The target was a DUF1272 domain-containing protein: MLQLRPNCECCNRDLPNESLDARICTFECTFCSDCAESKLNNTCPNCRGELVRRPRRPAAALARNPASTERVFNPAGCTPA

The starting antibody Fv, numbered sequentially along each chain, was: VH: EVKLEESGGGLVQPGGSMKLSCAASGFDIRRYYMDWVRQSPEKGLEWVAEIFGSKHGGAIHYAESVKGRFTVSRDDSKSSVYLQMNSLRAEDTGIYYCSGANRGYWGQGTLVTVSA VL: QVVLTQSPGIMSASPGEKVTITCSASSSVKRMYWFQQKPGTSPKLWIYSTSNLASGVPARFRGSGSGTSYSLTISRMEAEDAATYYCQQDSSLPVTFGGGTKLEIK

Backbone model:
Amino acid sequence: MLQLRPNCECCNRDLPNESLDARICTFECTFCSDCAESKLNNTCPNCRGELVRRPRRPAAALARNPASTERVFNPAGCTPA
Amino acid sequence: EVKLEESGGGLVQPGGSMKLSCAASGFDIRRYYMDWVRQSPEKGLEWVAEIFGSKHGGAIHYAESVKGRFTVSRDDSKSSVYLQMNSLRAEDTGIYYCSGANRGYWGQGTLVTVSA
Amino acid sequence: QVVLTQSPGIMSASPGEKVTITCSASSSVKRMYWFQQKPGTSPKLWIYSTSNLASGVPARFRGSGSGTSYSLTISRMEAEDAATYYCQQDSSLPVTFGGGTKLEIK
Repeated sequence: MLQLRPNCECCNRDLPNESLDARICTFECTFCSDCAESKLNNTCPNCRGELVRRPRRPAAALARNPASTERVFNPAGCTPA
Repeated sequence: EVKLEESGGGLVQPGGSMKLSCAASGFDIRRYYMDWVRQSPEKGLEWVAEIFGSKHGGAIHYAESVKGRFTVSRDDSKSSVYLQMNSLRAEDTGIYYCSGANRGYWGQGTLVTVSA
Repeated sequence: QVVLTQSPGIMSASPGEKVTITCSASSSVKRMYWFQQKPGTSPKLWIYSTSNLASGVPARFRGSGSGTSYSLTISRMEAEDAATYYCQQDSSLPVTFGGGTKLEIK
């Protein structure tokens, strides 16, 4: 099932299910639209695949299958140290 | 603090074998792909191989010049990536770096000299 | 494979001069990376995804370009900027690097 991760890996911005700003790769790495476009050129830094709009989970499905609480924030992903 | 540390380099005769290690600390190699990049005066910086994070399918790709002779592997429990080099040639001589997170982190390099 | 040709191979600049280093790709790429290397050290990521400065890189650096033509610009040369700069593409395998531009201070 698609993992709805809670934040942008680049800037740590919250990306709840209702957000229209979440972008994902095929392995569900998650970035906000600003970072995906300006820093990543819509390409996942972890798998080199495309970043596309994350679909939102319908409310009934969300109740049964809640969003992930696994928070991944890695400054190296978009702005290497 | 992120650290990558290569080891295992040295002198080897043509046709010989050598295994390089890259120990990573301070980041999760399961999420990020790692590379081997080598450097020599003749060829400059040359990408050798990559291995994607195990959470991202773990795909492995090689430069044509090393395909069939070099093998990349990983041990996630040791946070380490390896480069097994077989059938070594003089043109494989150089400093071998491991790098990670889209080449944002680099180790110090380990010298490999292939000489008769 | 995509061949990256850097120009110039070597250049000198006085403090305060504007420096421009170019990287030409043999076919179109989606983005360019730049690395700084000083003698006896590993390369350091300097500019990523064409125009983004890596952490700790001074604001006098700028990356730009698209398609087959990319550049690294230093608005005002400083002595500490003397180094070799490499461009790199990862839009198609194999990953390739430019031959480097050695930038020296006058």

Every structure and binding outcome here came from computation rather than experiment.

## Mutant 1

Heavy-chain G104Q, in CDR-H3, was predicted to weaken binding. The glycine had only grazed target P80 and A81, and the mutant could not be placed reliably. There may have been too little room for a side chain. The starting Fv remained the working design.

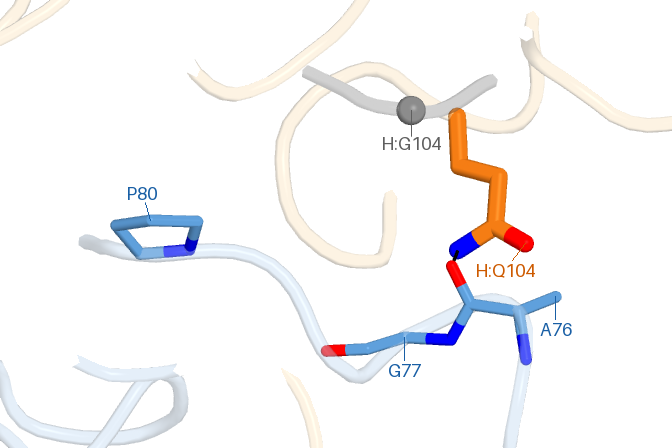
Heavy-chain G104Q near target A76, G77 and P80, with the old side chain gray, the new one orange and target residues blue. Each close-up shows one of several predicted models, with close polar atoms joined by dashes; only those that persist from model to model count as bonds in the text.

## Mutant 2

The heavy-chain replacement F52T, in CDR-H2, was predicted to destabilize the complex. Phenylalanine had rested against target C47, a nonpolar contact that the smaller threonine probably could not match, although the mutant's structure was too uncertain to confirm this.

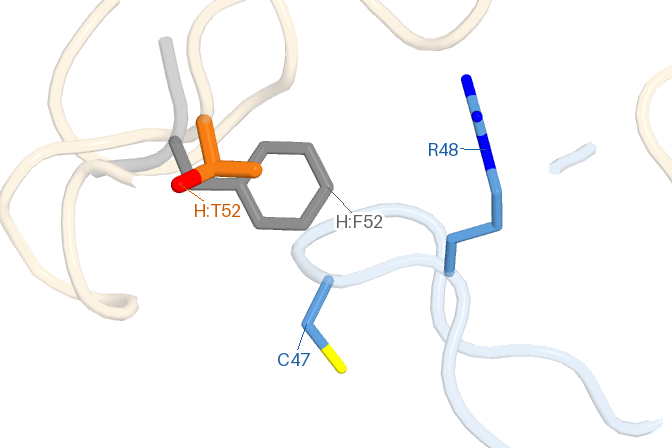
Heavy-chain F52T beside target C47 and R48.

## Mutant 3

With light-chain N52E, in CDR-L2, predicted binding weakened. Asparagine had hydrogen-bonded to the backbone of target S38 and lain against K39. No dependable structure emerged, but charged glutamate cannot donate a hydrogen bond, which may have outweighed any attraction to the lysine.

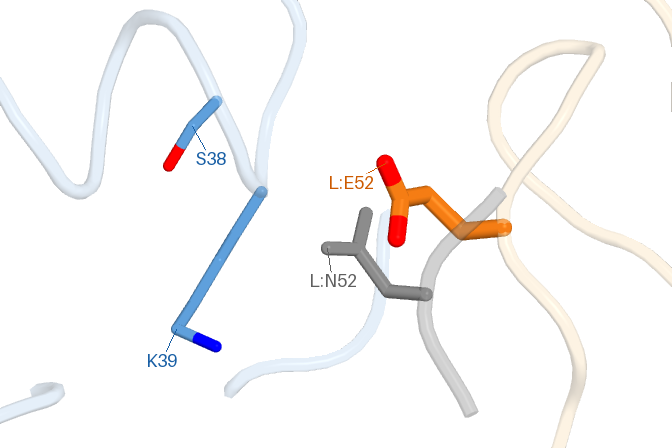
Light-chain N52E beside target S38 and K39.

## Mutant 4

Light-chain R31M (CDR-L1) and S55F (CDR-L2) together were predicted to strengthen binding. Methionine gave up arginine's hydrogen bond to target T43 but packed against both T43 and N41. Phenylalanine kept serine's contact with target A81, without the backbone hydrogen bond to P80. Elsewhere, heavy-chain H56 reached target C29, while light-chain Y48 left target P80. Added nonpolar surface may have helped, though neither replacement could be credited alone. Both entered the working design.

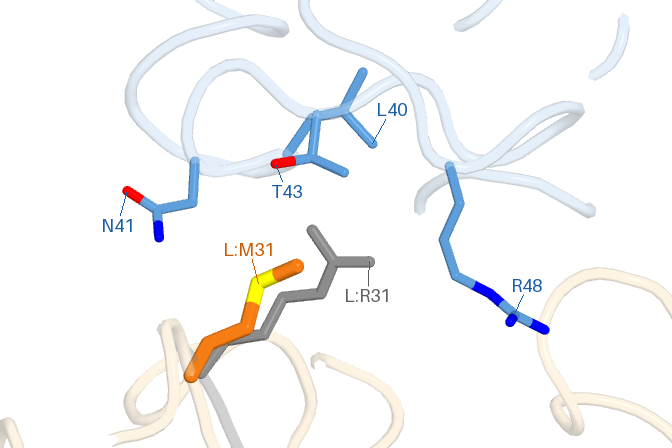
Light-chain R31M with target L40, N41, T43 and R48.

## Mutant 5

Combining heavy-chain Y33V (CDR-H1) with E50Q and G57F (CDR-H2) was predicted to destabilize the complex. Y33 had leaned on target R48, and E50 had formed a salt bridge with it. Valine merely brushed target P45 and N46, and neutral glutamine found no lasting partner. Releasing the arginine plausibly cost more than new contacts repaid, including that of F57 with target F27. The mutant was dropped.

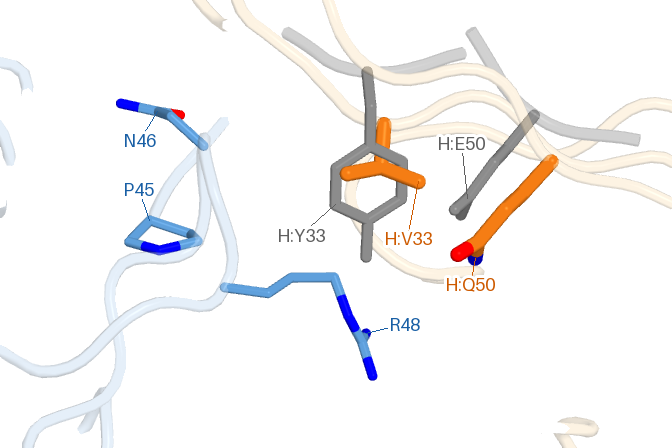
Heavy-chain Y33V and E50Q with target P45, N46 and R48.

## Mutant 6

Light-chain Y48F, in the framework, and F55A left predicted binding about the same. Without its hydroxyl, residue 48 lost a hydrogen bond to the backbone of target C78, but its ring still met K39, C78 and T79 and added P80. Alanine retained contact with target A81 and restored the backbone bond to P80. Neither replacement was kept.

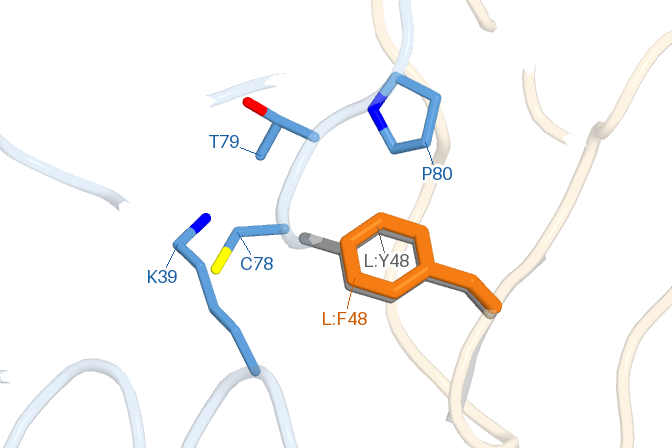
Light-chain Y48F among target K39, C78, T79 and P80.

## Mutant 7

Weaker binding was predicted for light-chain S49Y, in CDR-L2. Serine's hydrogen bond to the backbone of target K39 gave way to a ring lying across K39, L40 and N41. Despite gains at target P80, light-chain K30 lost its backbone bond to target N41, and light-chain Y48 stopped packing against target C78 and T79. In this setting, the added bulk seemed to unsettle its neighbors, and the working design stood.

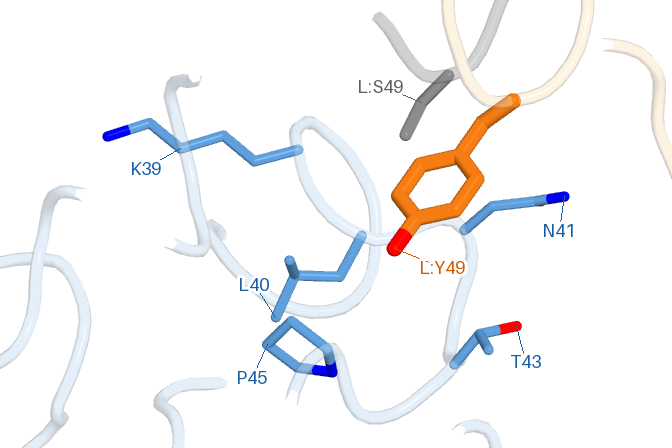
Light-chain S49Y with target K39, L40, N41, T43 and P45.

## Mutant 8

On its own, light-chain Y48F made little difference to predicted stability. Phenylalanine held on to target K39 but lost the contacts with C78 and T79, including the hydrogen bond. The hydroxyl therefore appeared dispensable, though tyrosine stayed in the working design.

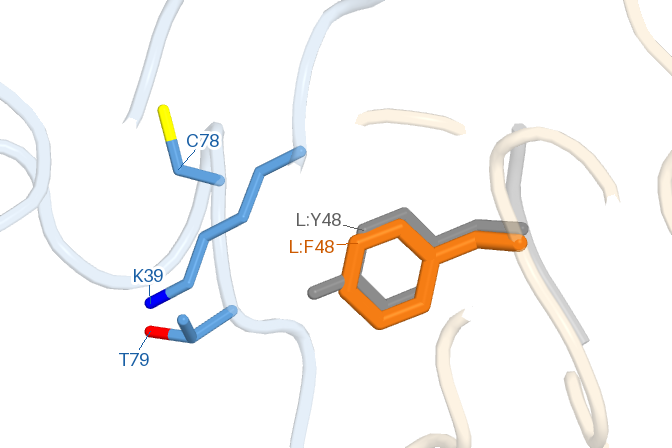
Light-chain Y48F beside target K39, C78 and T79.

## Mutant 9

Light-chain D90Y, in CDR-L3, was predicted to weaken binding. Tyrosine still touched target R48 but could not reproduce aspartate's salt bridge, suggesting that charge mattered here. Light-chain K30 and M31 also lost contacts with target N41 and T43, respectively.

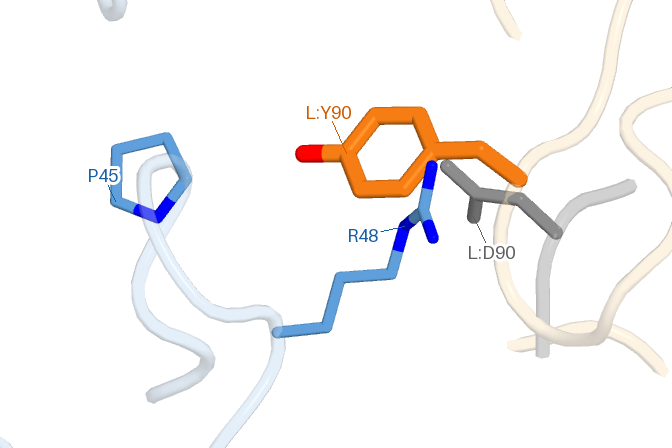
Light-chain D90Y beside target P45 and R48.

## Mutant 10

Predicted binding was essentially unchanged by light-chain F55Y. Either ring rested on target A81, and the added hydroxyl gained no hydrogen bond to the target. Heavy-chain Y33 slipped off target R48 without an evident penalty. Phenylalanine was retained.

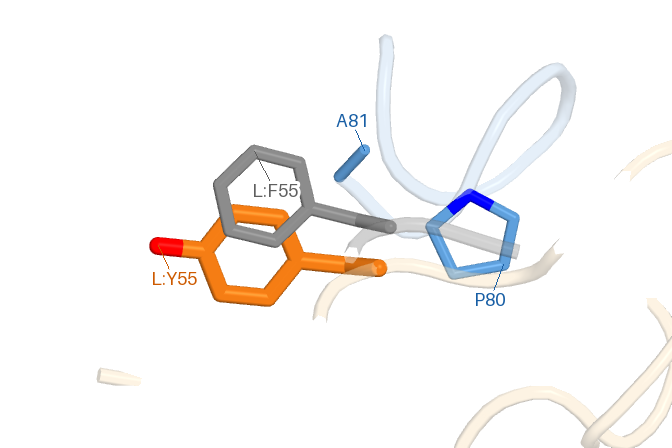
Light-chain F55Y beside target P80 and A81.

## Mutant 11

Pairing light-chain Y48V with D90S was predicted to destabilize the complex. Valine reached only target P80, giving up K39, C78 and T79, while serine lost the salt bridge and scarcely met target R48. The missing ring, the missing charge or both could have been responsible.

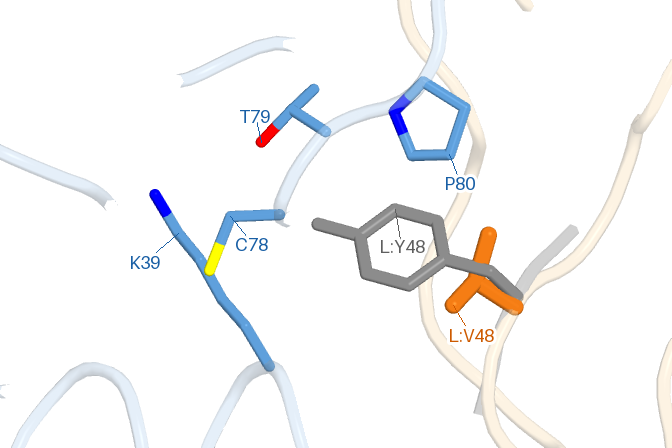
Light-chain Y48V among target K39, C78, T79 and P80.

## Mutant 12

Heavy-chain Y105V (CDR-H3), with light-chain Y33W (CDR-L1) and S49Y, was predicted to strengthen binding greatly. Valine gave up tyrosine's contacts with target A76 and A81, and light-chain residue 33 had no persistent target contact before or after. Y49 traded serine's bond to target K39 for packing across L40, N41 and T43 and a backbone hydrogen bond to N41. Heavy-chain Y32 gained hydrogen bonds to the target backbone at N74, A76 and G77.

Because S49Y alone had been unfavorable, its companions may have changed how the loops settled on the target, but the contacts did not explain the size of the gain. All three replacements joined the working design.

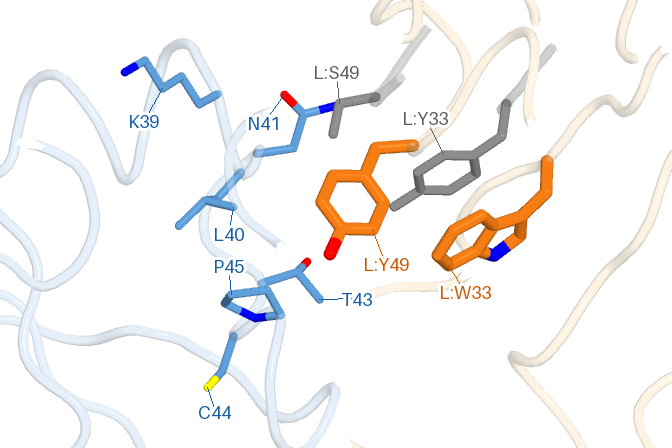
Light-chain S49Y and Y33W with target K39, L40, N41, T43, C44 and P45.

## Mutant 13

Heavy-chain F52L and N102H (CDR-H3) were predicted to destabilize the complex severely. Leucine kept target C47 but lost R48, as did heavy-chain Y33 lose its hold on that arginine. Histidine stayed against target P45 but exchanged asparagine's bond to the G77 backbone for one to N46. Uncovering the arginine may have contributed, though the two effects could not be separated.

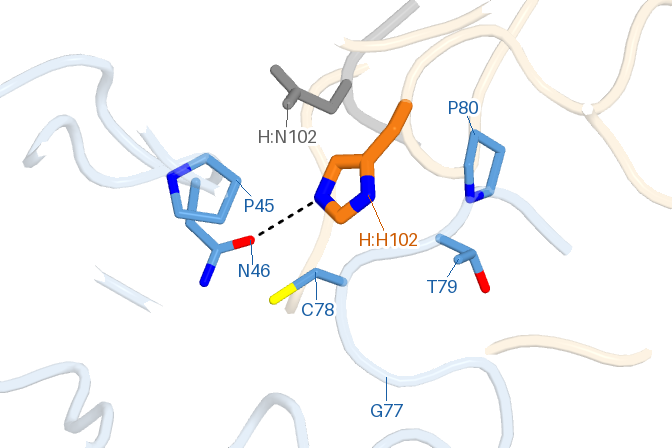
Heavy-chain N102H with target P45, N46 and G77 through P80.

## Mutant 14

Heavy-chain N102Q plus light-chain Y48L weakened predicted binding. Glutamine preserved the contact with target P45 and the bond to G77. Leucine kept target P80 but could not supply tyrosine's hydrogen bonds to the K39 and C78 backbone. Heavy-chain Y32 also lost its bonds to the target backbone, suggesting a wider shift in fit. Neither replacement was carried forward.

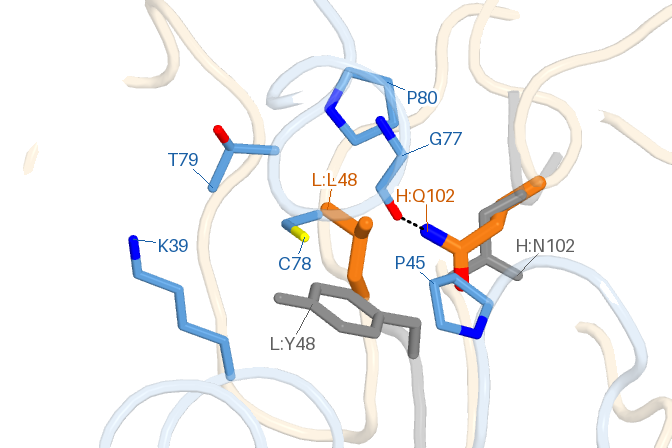
Heavy-chain N102Q and light-chain Y48L with target K39, P45 and G77 through P80.

## Mutant 15

Heavy-chain Y32S, in CDR-H1, was predicted to stabilize the complex. Serine gave up all of tyrosine's hydrogen bonds to target N74, A76 and G77 and made no lasting contact itself. However, neighboring heavy-chain Y33 now lay against target P45 and N46. Removing one ring may have let the next fit more closely, a benefit that tallying hydrogen bonds would have missed. This became the working design.

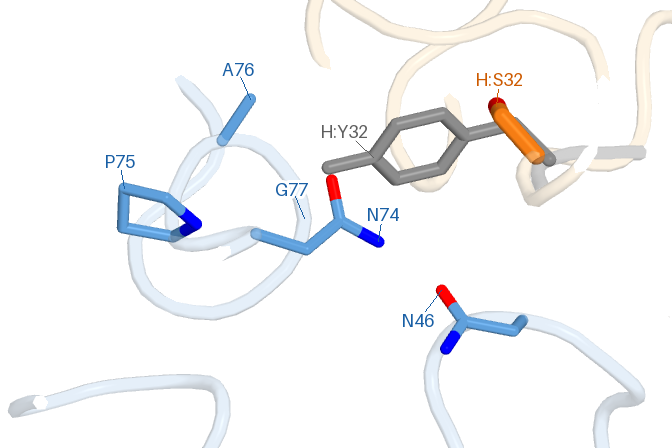
Heavy-chain Y32S with target N46 and N74 through G77.

## Mutant 16

Heavy-chain Y33W with light-chain Y49W was predicted to weaken binding sharply. The heavy-chain tyrosine had covered target P45, N46 and R48, and the light-chain one target L40, N41 and T43. Tryptophan may have been too large at either site, but no trustworthy structure was available to show it.

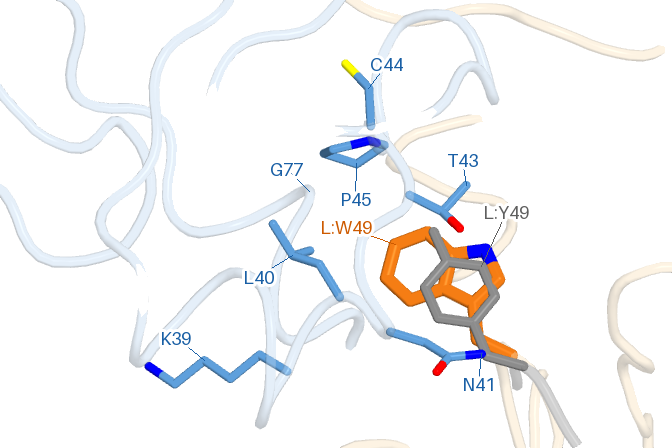
Light-chain Y49W with target K39 through N41, T43 through P45, and G77.

## What the predictions favored

Mutant 15 was the best design overall, predicted to bind far more strongly than the start, with a confidently modelled interface. It carried heavy-chain Y32S and Y105V and light-chain R31M, Y33W, S49Y and S55F.

Its sequence was: VH: EVKLEESGGGLVQPGGSMKLSCAASGFDIRRSYMDWVRQSPEKGLEWVAEIFGSKHGGAIHYAESVKGRFTVSRDDSKSSVYLQMNSLRAEDTGIYYCSGANRGVWGQGTLVTVSA VL: QVVLTQSPGIMSASPGEKVTITCSASSSVKMMWWFQQKPGTSPKLWIYYTSNLAFGVPARFRGSGSGTSYSLTISRMEAEDAATYYCQQDSSLPVTFGGGTKLEIK

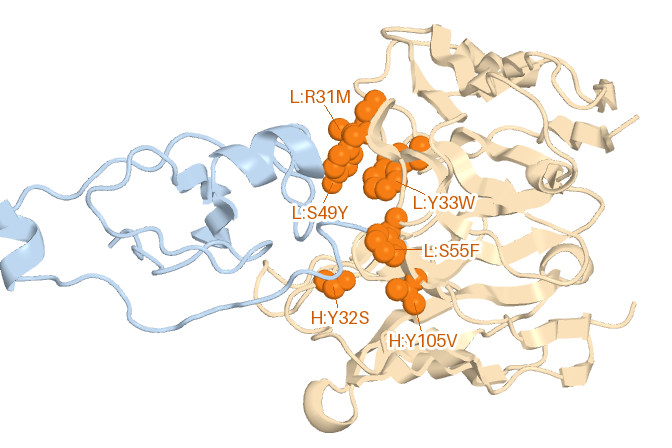
The final complex, with the target pale blue, the binder pale orange and side chains that differ from the start as orange spheres.

The predictions favored surrounding target R48 with acids, at heavy-chain E50 and light-chain D90, and with aromatic rings, at heavy-chain Y33 and F52. Those rings also covered target P45 through C47, while the short amide of heavy-chain N102 linked target P45 and G77.

Along target S38 through T43, they favored asparagine at light-chain 52 and tyrosine at light-chain 49, the latter only alongside its companion replacements. Light-chain 48 accepted tyrosine or phenylalanine, and light-chain 55, against target A81, tolerated several side chains. Small residues suited heavy-chain 32 and 104.

The changes to avoid, several tested only in combination, were neutralizing either acid, removing the rings at heavy-chain 33 and 52 or light-chain 48, enlarging heavy-chain 102 or 104, and placing tryptophan at both heavy-chain 33 and light-chain 49.